# Nanobody variants against a bacterial MmcQ/YjbR protein

The target is a bacterial DNA-binding protein of the MmcQ/YjbR family.

Target sequence: MPTNNFPFDLVRKLAMTLPNVVEGTVHGAPSWKLNGKLLACQAVHKSAEPNSLLVKMSPADRKQLLSAEPDTYYVTEHYANASVILVRLDQINSKALKSLLKTSWLFLSEE

Starting nanobody, numbered sequentially along the chain: QVQLQESGGGLVQAGGSLRLSCAASGNTSGIDWMGWYRQAPGKEREFVAAINRRGKTHYADSVKGRFTISRDNAKNTVYLQMNSLKPEDTAVYYCASLFDDYWGQGTQVTVSS

Modelled complex:
Amino acid sequence: MPTNNFPFDLVRKLAMTLPNVVEGTVHGAPSWKLNGKLLACQAVHKSAEPNSLLVKMSPADRKQLLSAEPDTYYVTEHYANASVILVRLDQINSKALKSLLKTSWLFLSEE
Amino acid sequence: QVQLQESGGGLVQAGGSLRLSCAASGNTSGIDWMGWYRQAPGKEREFVAAINRRGKTHYADSVKGRFTISRDNAKNTVYLQMNSLKPEDTAVYYCASLFDDYWGQGTQVTVSS
Repeated sequence: MPTNNFPFDLVRKLAMTLPNVVEGTVHGAPSWKLNGKLLACQAVHKSAEPNSLLVKMSPADRKQLLSAEPDTYYVTEHYANASVILVRLDQINSKALKSLLKTSWLFLSEE
Repeated sequence: QVQLQESGGGLVQAGGSLRLSCAASGNTSGIDWMGWYRQAPGKEREFVAAINRRGKTHYADSVKGRFTISRDNAKNTVYLQMNSLKPEDTAVYYCASLFDDYWGQGTQVTVSS
């Protein structure tokens, strides 16, 4: 049971500024979709750390983020072959989170 | 520095059509995604449609099939063709760059029943 949803309140605020993004739920946790495609969601899989956000991301951008900011971004074996990245919300600031969500929006829009 | 100027708004009866234009001027070379938002009285501004330089588009569900966005890259102009207009389409329509914080002044569209 989540006792503090503050990090996901910030995600909601920022995701809902993106064009044509709608909020929903996946397995009872918040999610954000663009034109029916998942953009981001709270990561609830057992391989994910608490307070993690799952974000759709090209493999190239994931590789760059993992190399540049390994304390903030990670991937688990469960997600290794998916076009996603996991984000430690306790390690990311608002500006970086906004930029990340925009990058995901562009990825989905160009896909 | 970019300036956006909308035109083409007006009063139209339900079922009618309007075409909005948005001319961009200034240093537009860095702008890719452009689009339209609208704001009705007492409501939050909402996304309508967007287009990038390669012709990829997004539409809000409420306007799909009725509105068409297009662009003329040579004229730095984006168009919104609005067909089958409904009273709920009544709003001020704003042209914007999606991610560069450039906004036009808005053009009023009023759809009477």

All structures and binding effects are computed rather than measured, and may be mistaken.

## 1. Asn52Thr and Arg54Val

With Asn52Thr and Arg54Val in CDR2, the nanobody is a much poorer predicted binder than the starting design, the first reference. Both original residues engage target Glu110, Asn52 by a hydrogen bond and Arg54 by a salt bridge. Valine cannot supply that positive charge, a plausible cost, but the variant has no reliable pose to inspect.

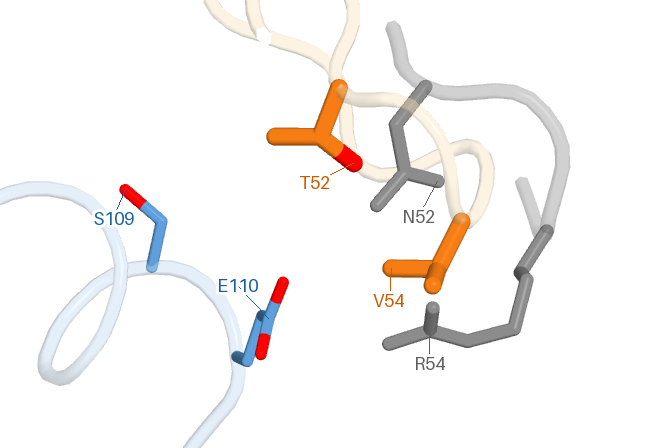
Asn52Thr and Arg54Val near target Ser109 and Glu110, with old side chains gray, new ones orange and target residues blue. Each close-up shows one of several predicted models, with close polar atoms joined by dashes; only those that persist from model to model count as bonds in the text.

## 2. Lys56Ser, Leu98Phe and Phe99Trp

Combining Lys56Ser in CDR2 with Leu98Phe and Phe99Trp in CDR3 makes predicted binding far weaker. In the reference, Lys56 only grazes the target, while Leu98 and Phe99 both rest against target Pro19 and Trp105. Enlarging two neighbors at once may crowd this patch, although the variant's placement is too uncertain to tell.

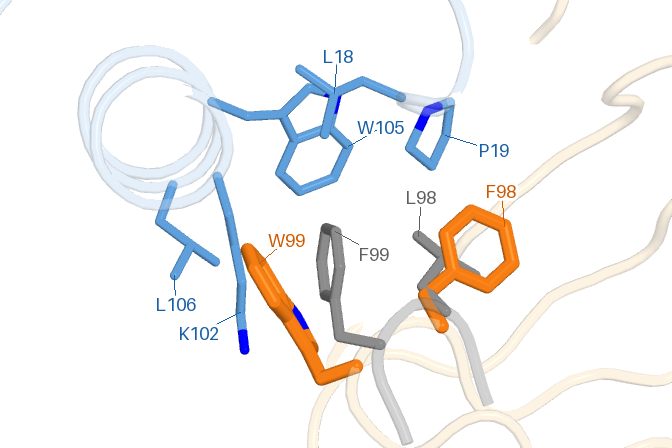
Phe99Trp and Leu98Phe, overlaid on the reference pose beside target Pro19, Lys102 and Trp105.

## 3. Asp32Arg, Asn52Asp and Phe99Asn

The variant carrying Asp32Arg in CDR1, Asn52Asp and Phe99Asn underperforms badly in silico. It removes one negative charge near target Glu110 but introduces another at binder position 52. It also gives up the ring that meets target Pro19, Lys102 and Trp105. No dependable complex emerges, and the effects cannot be separated.

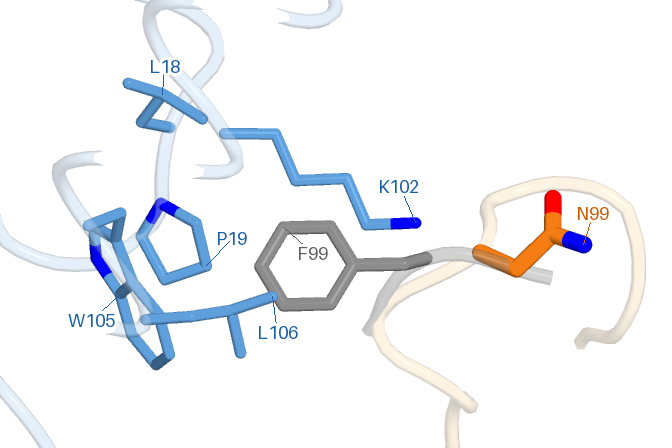
Phe99Asn, overlaid on the reference pose near target Pro19, Lys102 and Trp105.

## 4. Asn52Thr

On its own, Asn52Thr is predicted to bind worse. Threonine keeps the hydrogen bond to target Glu110 and packs against it and Ser109. Nearby contacts shift: binder Asp32 reaches target Leu106 and Arg53 gains a backbone hydrogen bond with Glu110, but Arg54 loses its salt bridge. That loss may outweigh the gains.

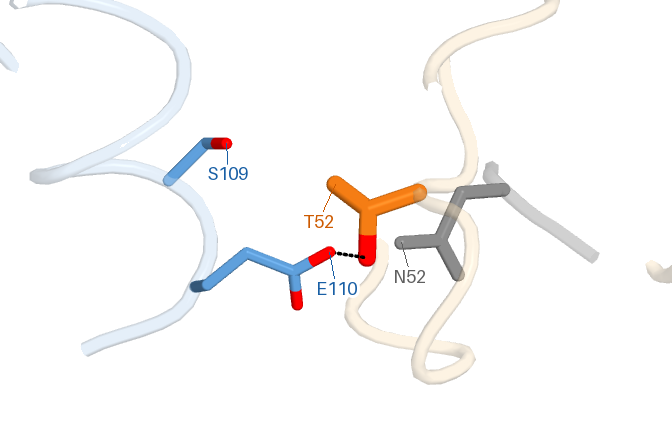
Asn52Thr beside target Ser109 and Glu110.

## 5. Leu98His

Leu98His is computed to be strongly unfavorable. Leucine offers a nonpolar surface to target Pro19 and Trp105, and the more polar histidine may replace it poorly in these surroundings. The variant yields no trustworthy pose, so the starting design remains the reference.

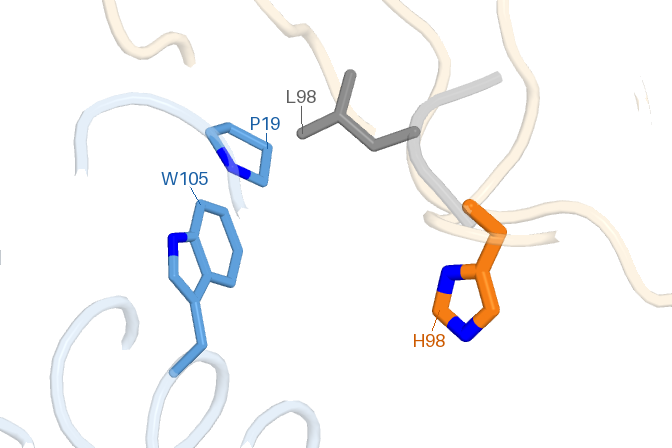
Leu98His near target Pro19 and Trp105.

## 6. His58Arg and Tyr59Gln

Predicted binding falls sharply with His58Arg and Tyr59Gln in CDR2. His58 lies against target Leu34, Trp105 and Ser109 and hydrogen-bonds to the serine, while Tyr59 makes a backbone hydrogen bond with target Asn20. A long, charged arginine may suit the histidine's site poorly, but no clear pose is available to check this.

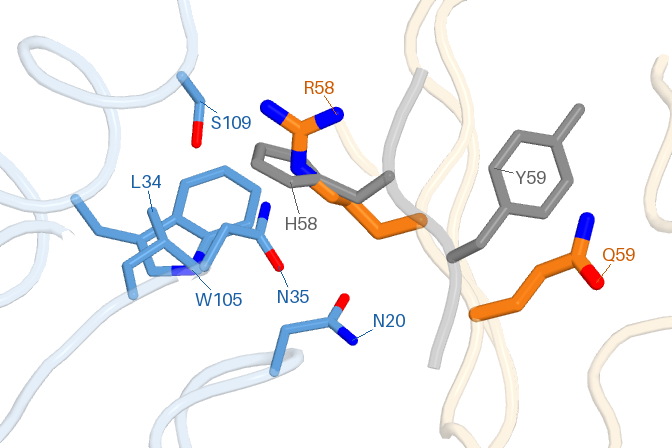
His58Arg and Tyr59Gln near target Asn20, Leu34, Trp105 and Ser109.

## 7. Trp33Ser and Asn52Arg

Pairing Trp33Ser in CDR1 with Asn52Arg gives a far poorer predicted binder. Serine cannot cover target Trp105 and Ser109 as Trp33 does, and arginine may be too long for the spot where Asn52 meets target Glu110. Either could explain why the variant finds no convincing pose.

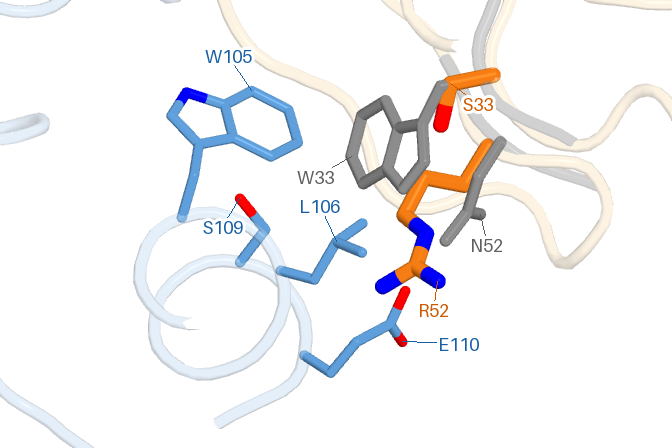
Trp33Ser and Asn52Arg, overlaid on the reference pose near target Trp105, Ser109 and Glu110.

## 8. Phe99Trp

Phe99Trp alone outperforms the reference in silico. Tryptophan retains the contacts with target Pro19, Lys102 and Trp105 and also reaches Leu18. In this background, the larger ring probably covers more of the mostly nonpolar patch. The variant becomes the reference.

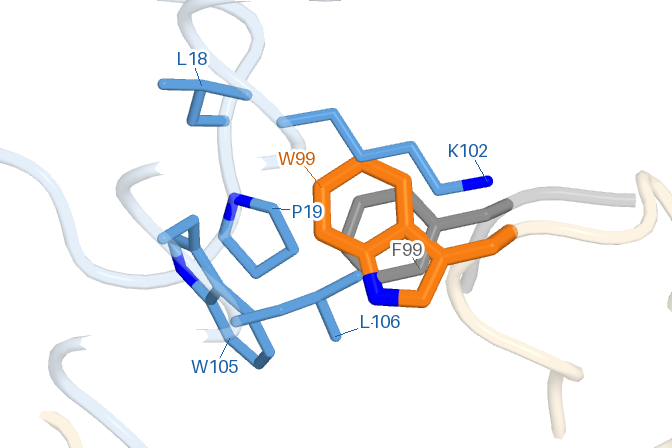
Phe99Trp among target Leu18, Pro19, Lys102 and Trp105.

## 9. His58Gln and Tyr59Lys

Adding His58Gln and Tyr59Lys makes predicted binding stronger. Gln58 keeps the packing against target Leu34 and Trp105 and the hydrogen bond to Ser109, and its flexible, polar side chain may help it form a new one with Asn20. Lys59 preserves the backbone bond to Asn20, and binder Trp33 gains a hydrogen bond to target Glu110. Neither change is tested alone, and both are carried forward.

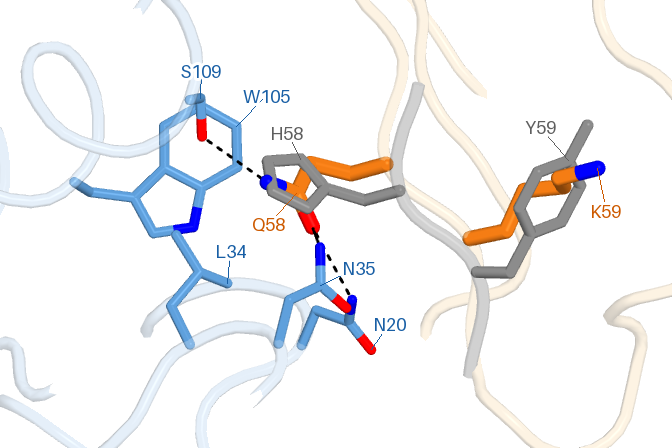
His58Gln and Tyr59Lys near target Asn20, Leu34, Trp105 and Ser109.

## 10. Leu98His

Applied to the updated reference, Leu98His is predicted to bind much worse. Histidine still touches target Pro19 and hydrogen-bonds to the Thr17 backbone, but the leucine's contact with Trp105 disappears. Binder Lys64 also loses a hydrogen bond to target Asn35. The new bond apparently fails to compensate.

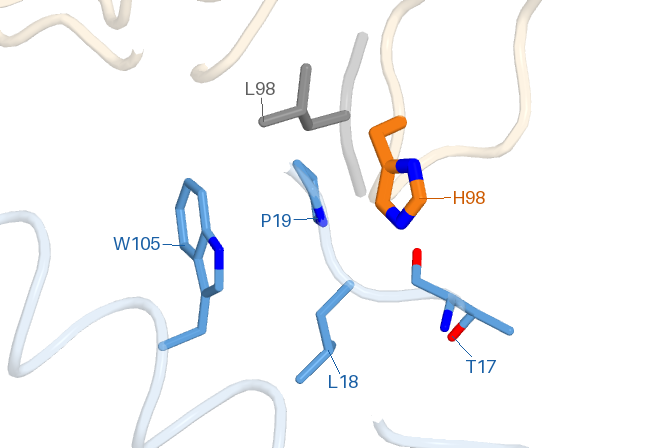
Leu98His near target Thr17, Pro19 and Trp105.

## 11. Asn52Thr, Leu98His and Trp99Phe

Together, Asn52Thr, Leu98His and Trp99Phe give a better predicted binder. His98 trades the leucine's packing for a backbone hydrogen bond with target Lys102, and Phe99 adds Leu106 to the tryptophan's contacts. Thr52 maintains the bond to target Glu110, and this time the Arg54 salt bridge survives. Binder Asp32 escapes its like-charge pairing with Glu110 and meets Leu106, although Trp33 loses its Ser109 contact and Glu110 bond.

Each change was disfavored in an earlier single-residue comparison, so the gain seems to depend on context, perhaps through a small repositioning of the nanobody. All three enter the reference.

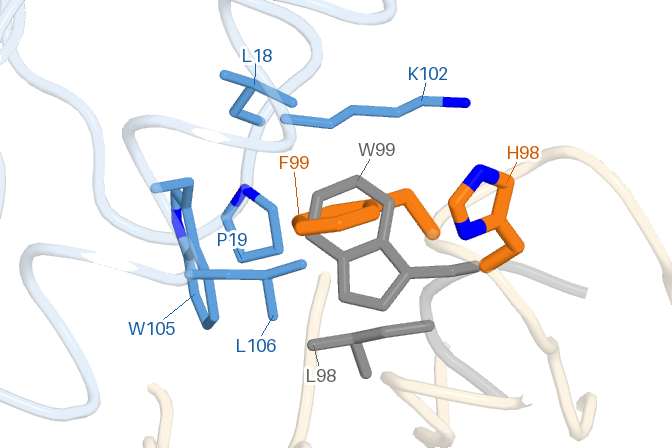
Trp99Phe and Leu98His beside target Pro19, Lys102, Trp105 and Leu106.

## 12. Arg54Ile and Phe99Leu

The pair Arg54Ile and Phe99Leu is computed to be highly unfavorable. Isoleucine cannot form the salt bridge with target Glu110, and leucine offers less surface than the ring lying among target Leu18, Pro19, Lys102, Trp105 and Leu106. Both losses could contribute, and the resulting pose is unreliable.

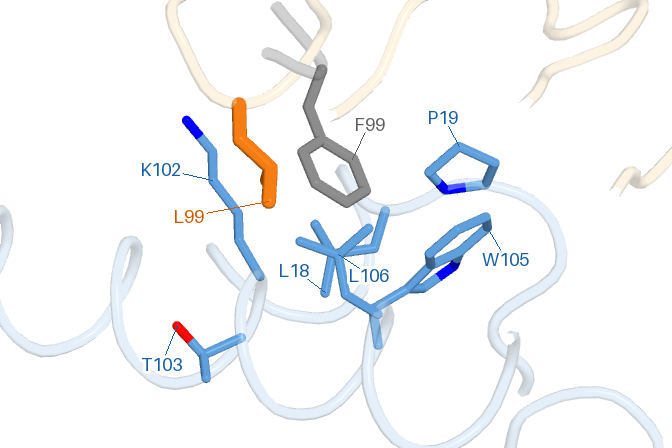
Phe99Leu, overlaid on the reference pose near target Leu18, Pro19, Trp105 and Leu106.

## 13. Trp33Gln and Phe99Glu

With Trp33Gln and Phe99Glu, the design underperforms by a wide margin in silico. Both reference rings contact target Trp105 and Leu106. Polar replacements probably suit these hydrophobic residues poorly, even with target Lys102 nearby as a possible partner for glutamate. The binding geometry is left unresolved.

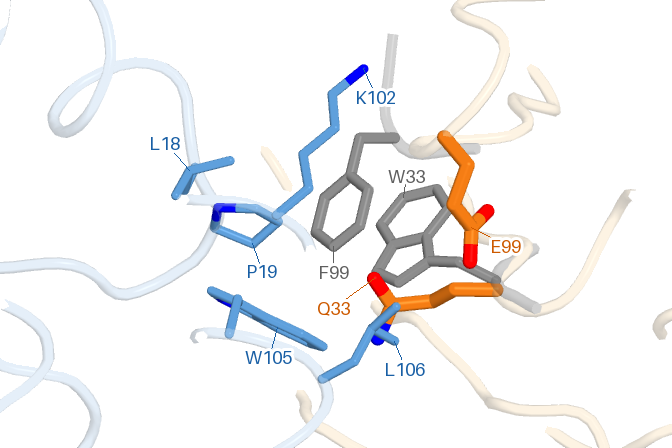
Phe99Glu and Trp33Gln, overlaid on the reference pose near target Lys102, Trp105 and Leu106.

## 14. Asp32Met, Arg54Trp and Phe99Leu

Predicted binding is far weaker after Asp32Met, Arg54Trp and Phe99Leu. Methionine could in principle take over Asp32's contact with target Leu106, but the variant, like variant 12, lacks both the charge facing target Glu110 and the ring at binder position 99. Without a credible pose, the individual effects remain unknown.

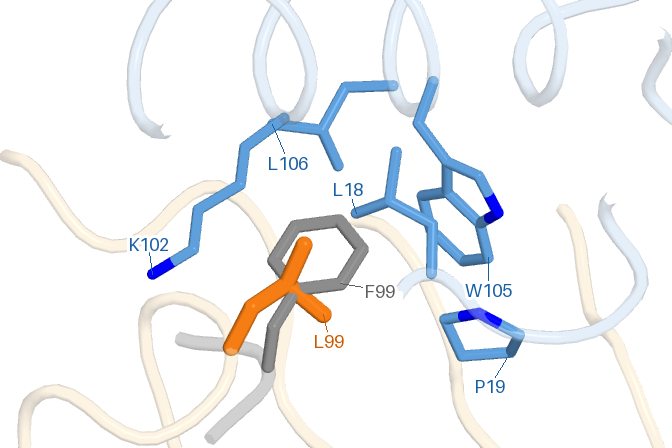
Phe99Leu near target Leu18, Pro19, Trp105 and Leu106.

## 15. Lys56Tyr

Lys56Tyr yields a poorer predicted binder. Tyrosine lies against target Ser109 and Glu110 just as lysine does, so the contacts do not explain the result. Losing a positive charge near the glutamate is one possible cause.

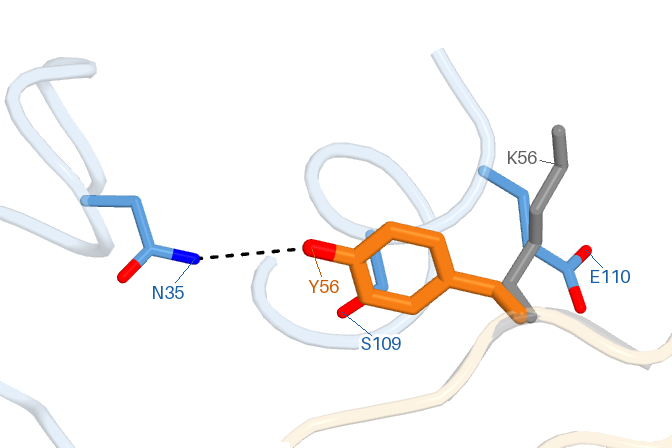
Lys56Tyr beside target Asn35, Ser109 and Glu110.

## 16. Phe99Trp

In the current background, Phe99Trp is predicted to bind worse. Tryptophan touches the same target residues as phenylalanine, while binder Trp33 loses its contact with target Leu106. Unlike in variant 8, phenylalanine already reaches Leu18, so the extra bulk may only disturb neighboring packing.

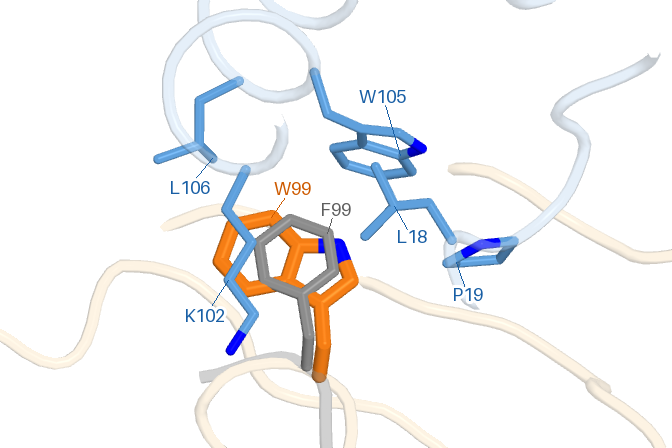
Phe99Trp among target Leu18, Pro19, Lys102, Trp105 and Leu106.

## Final design and target preferences

Variant 11 is the best overall, with far stronger predicted binding than the start and a confidently modelled interface. It carries Asn52Thr, His58Gln, Tyr59Lys and Leu98His.

Final sequence: QVQLQESGGGLVQAGGSLRLSCAASGNTSGIDWMGWYRQAPGKEREFVAAITRRGKTQKADSVKGRFTISRDNAKNTVYLQMNSLKPEDTAVYYCASHFDDYWGQGTQVTVSS

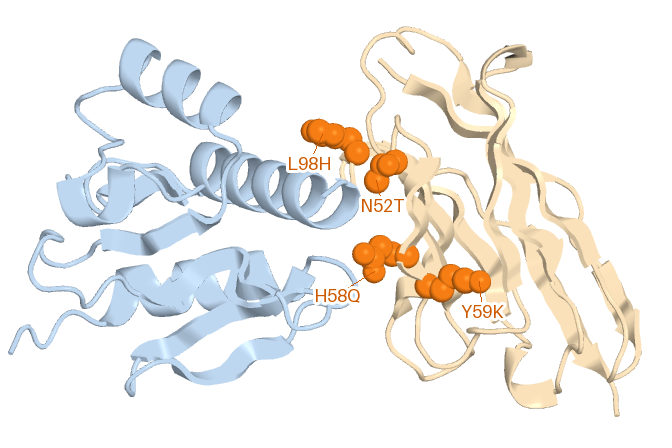
The final complex, with the target pale blue, the nanobody pale orange and side chains that differ from the start as orange spheres.

The predictions favor aromatic side chains over the target's Leu18, Pro19, Trp105 and Leu106. Binder Phe99 spans this patch, with Trp33 against the helical residues Trp105 and Leu106 and framework Phe47 against Pro19 and Asn20 in the loop. Whether position 99 prefers phenylalanine or tryptophan depends on the rest of the binder.

Around the patch, the models favor complementary charges and hydrogen bonds. Target Glu110 is met by positive Arg54 and Lys56 and by small, polar Thr52. Gln58 bonds to target Asn20 and Asn35 in the final complex, while position 59 holds Asn20 through a backbone bond. The unchanged binder residues Asp100 and Asp101 form salt bridges with target Lys102, and Asp100 also pairs with Lys98.

The predictions argue against removing the ring at binder position 33 or 99 or the charge at 54, although these losses occur only alongside other changes. They also disfavor tyrosine at 56, and introducing Thr52 or His98 alone, since these two are favored only as part of the combination in variant 11.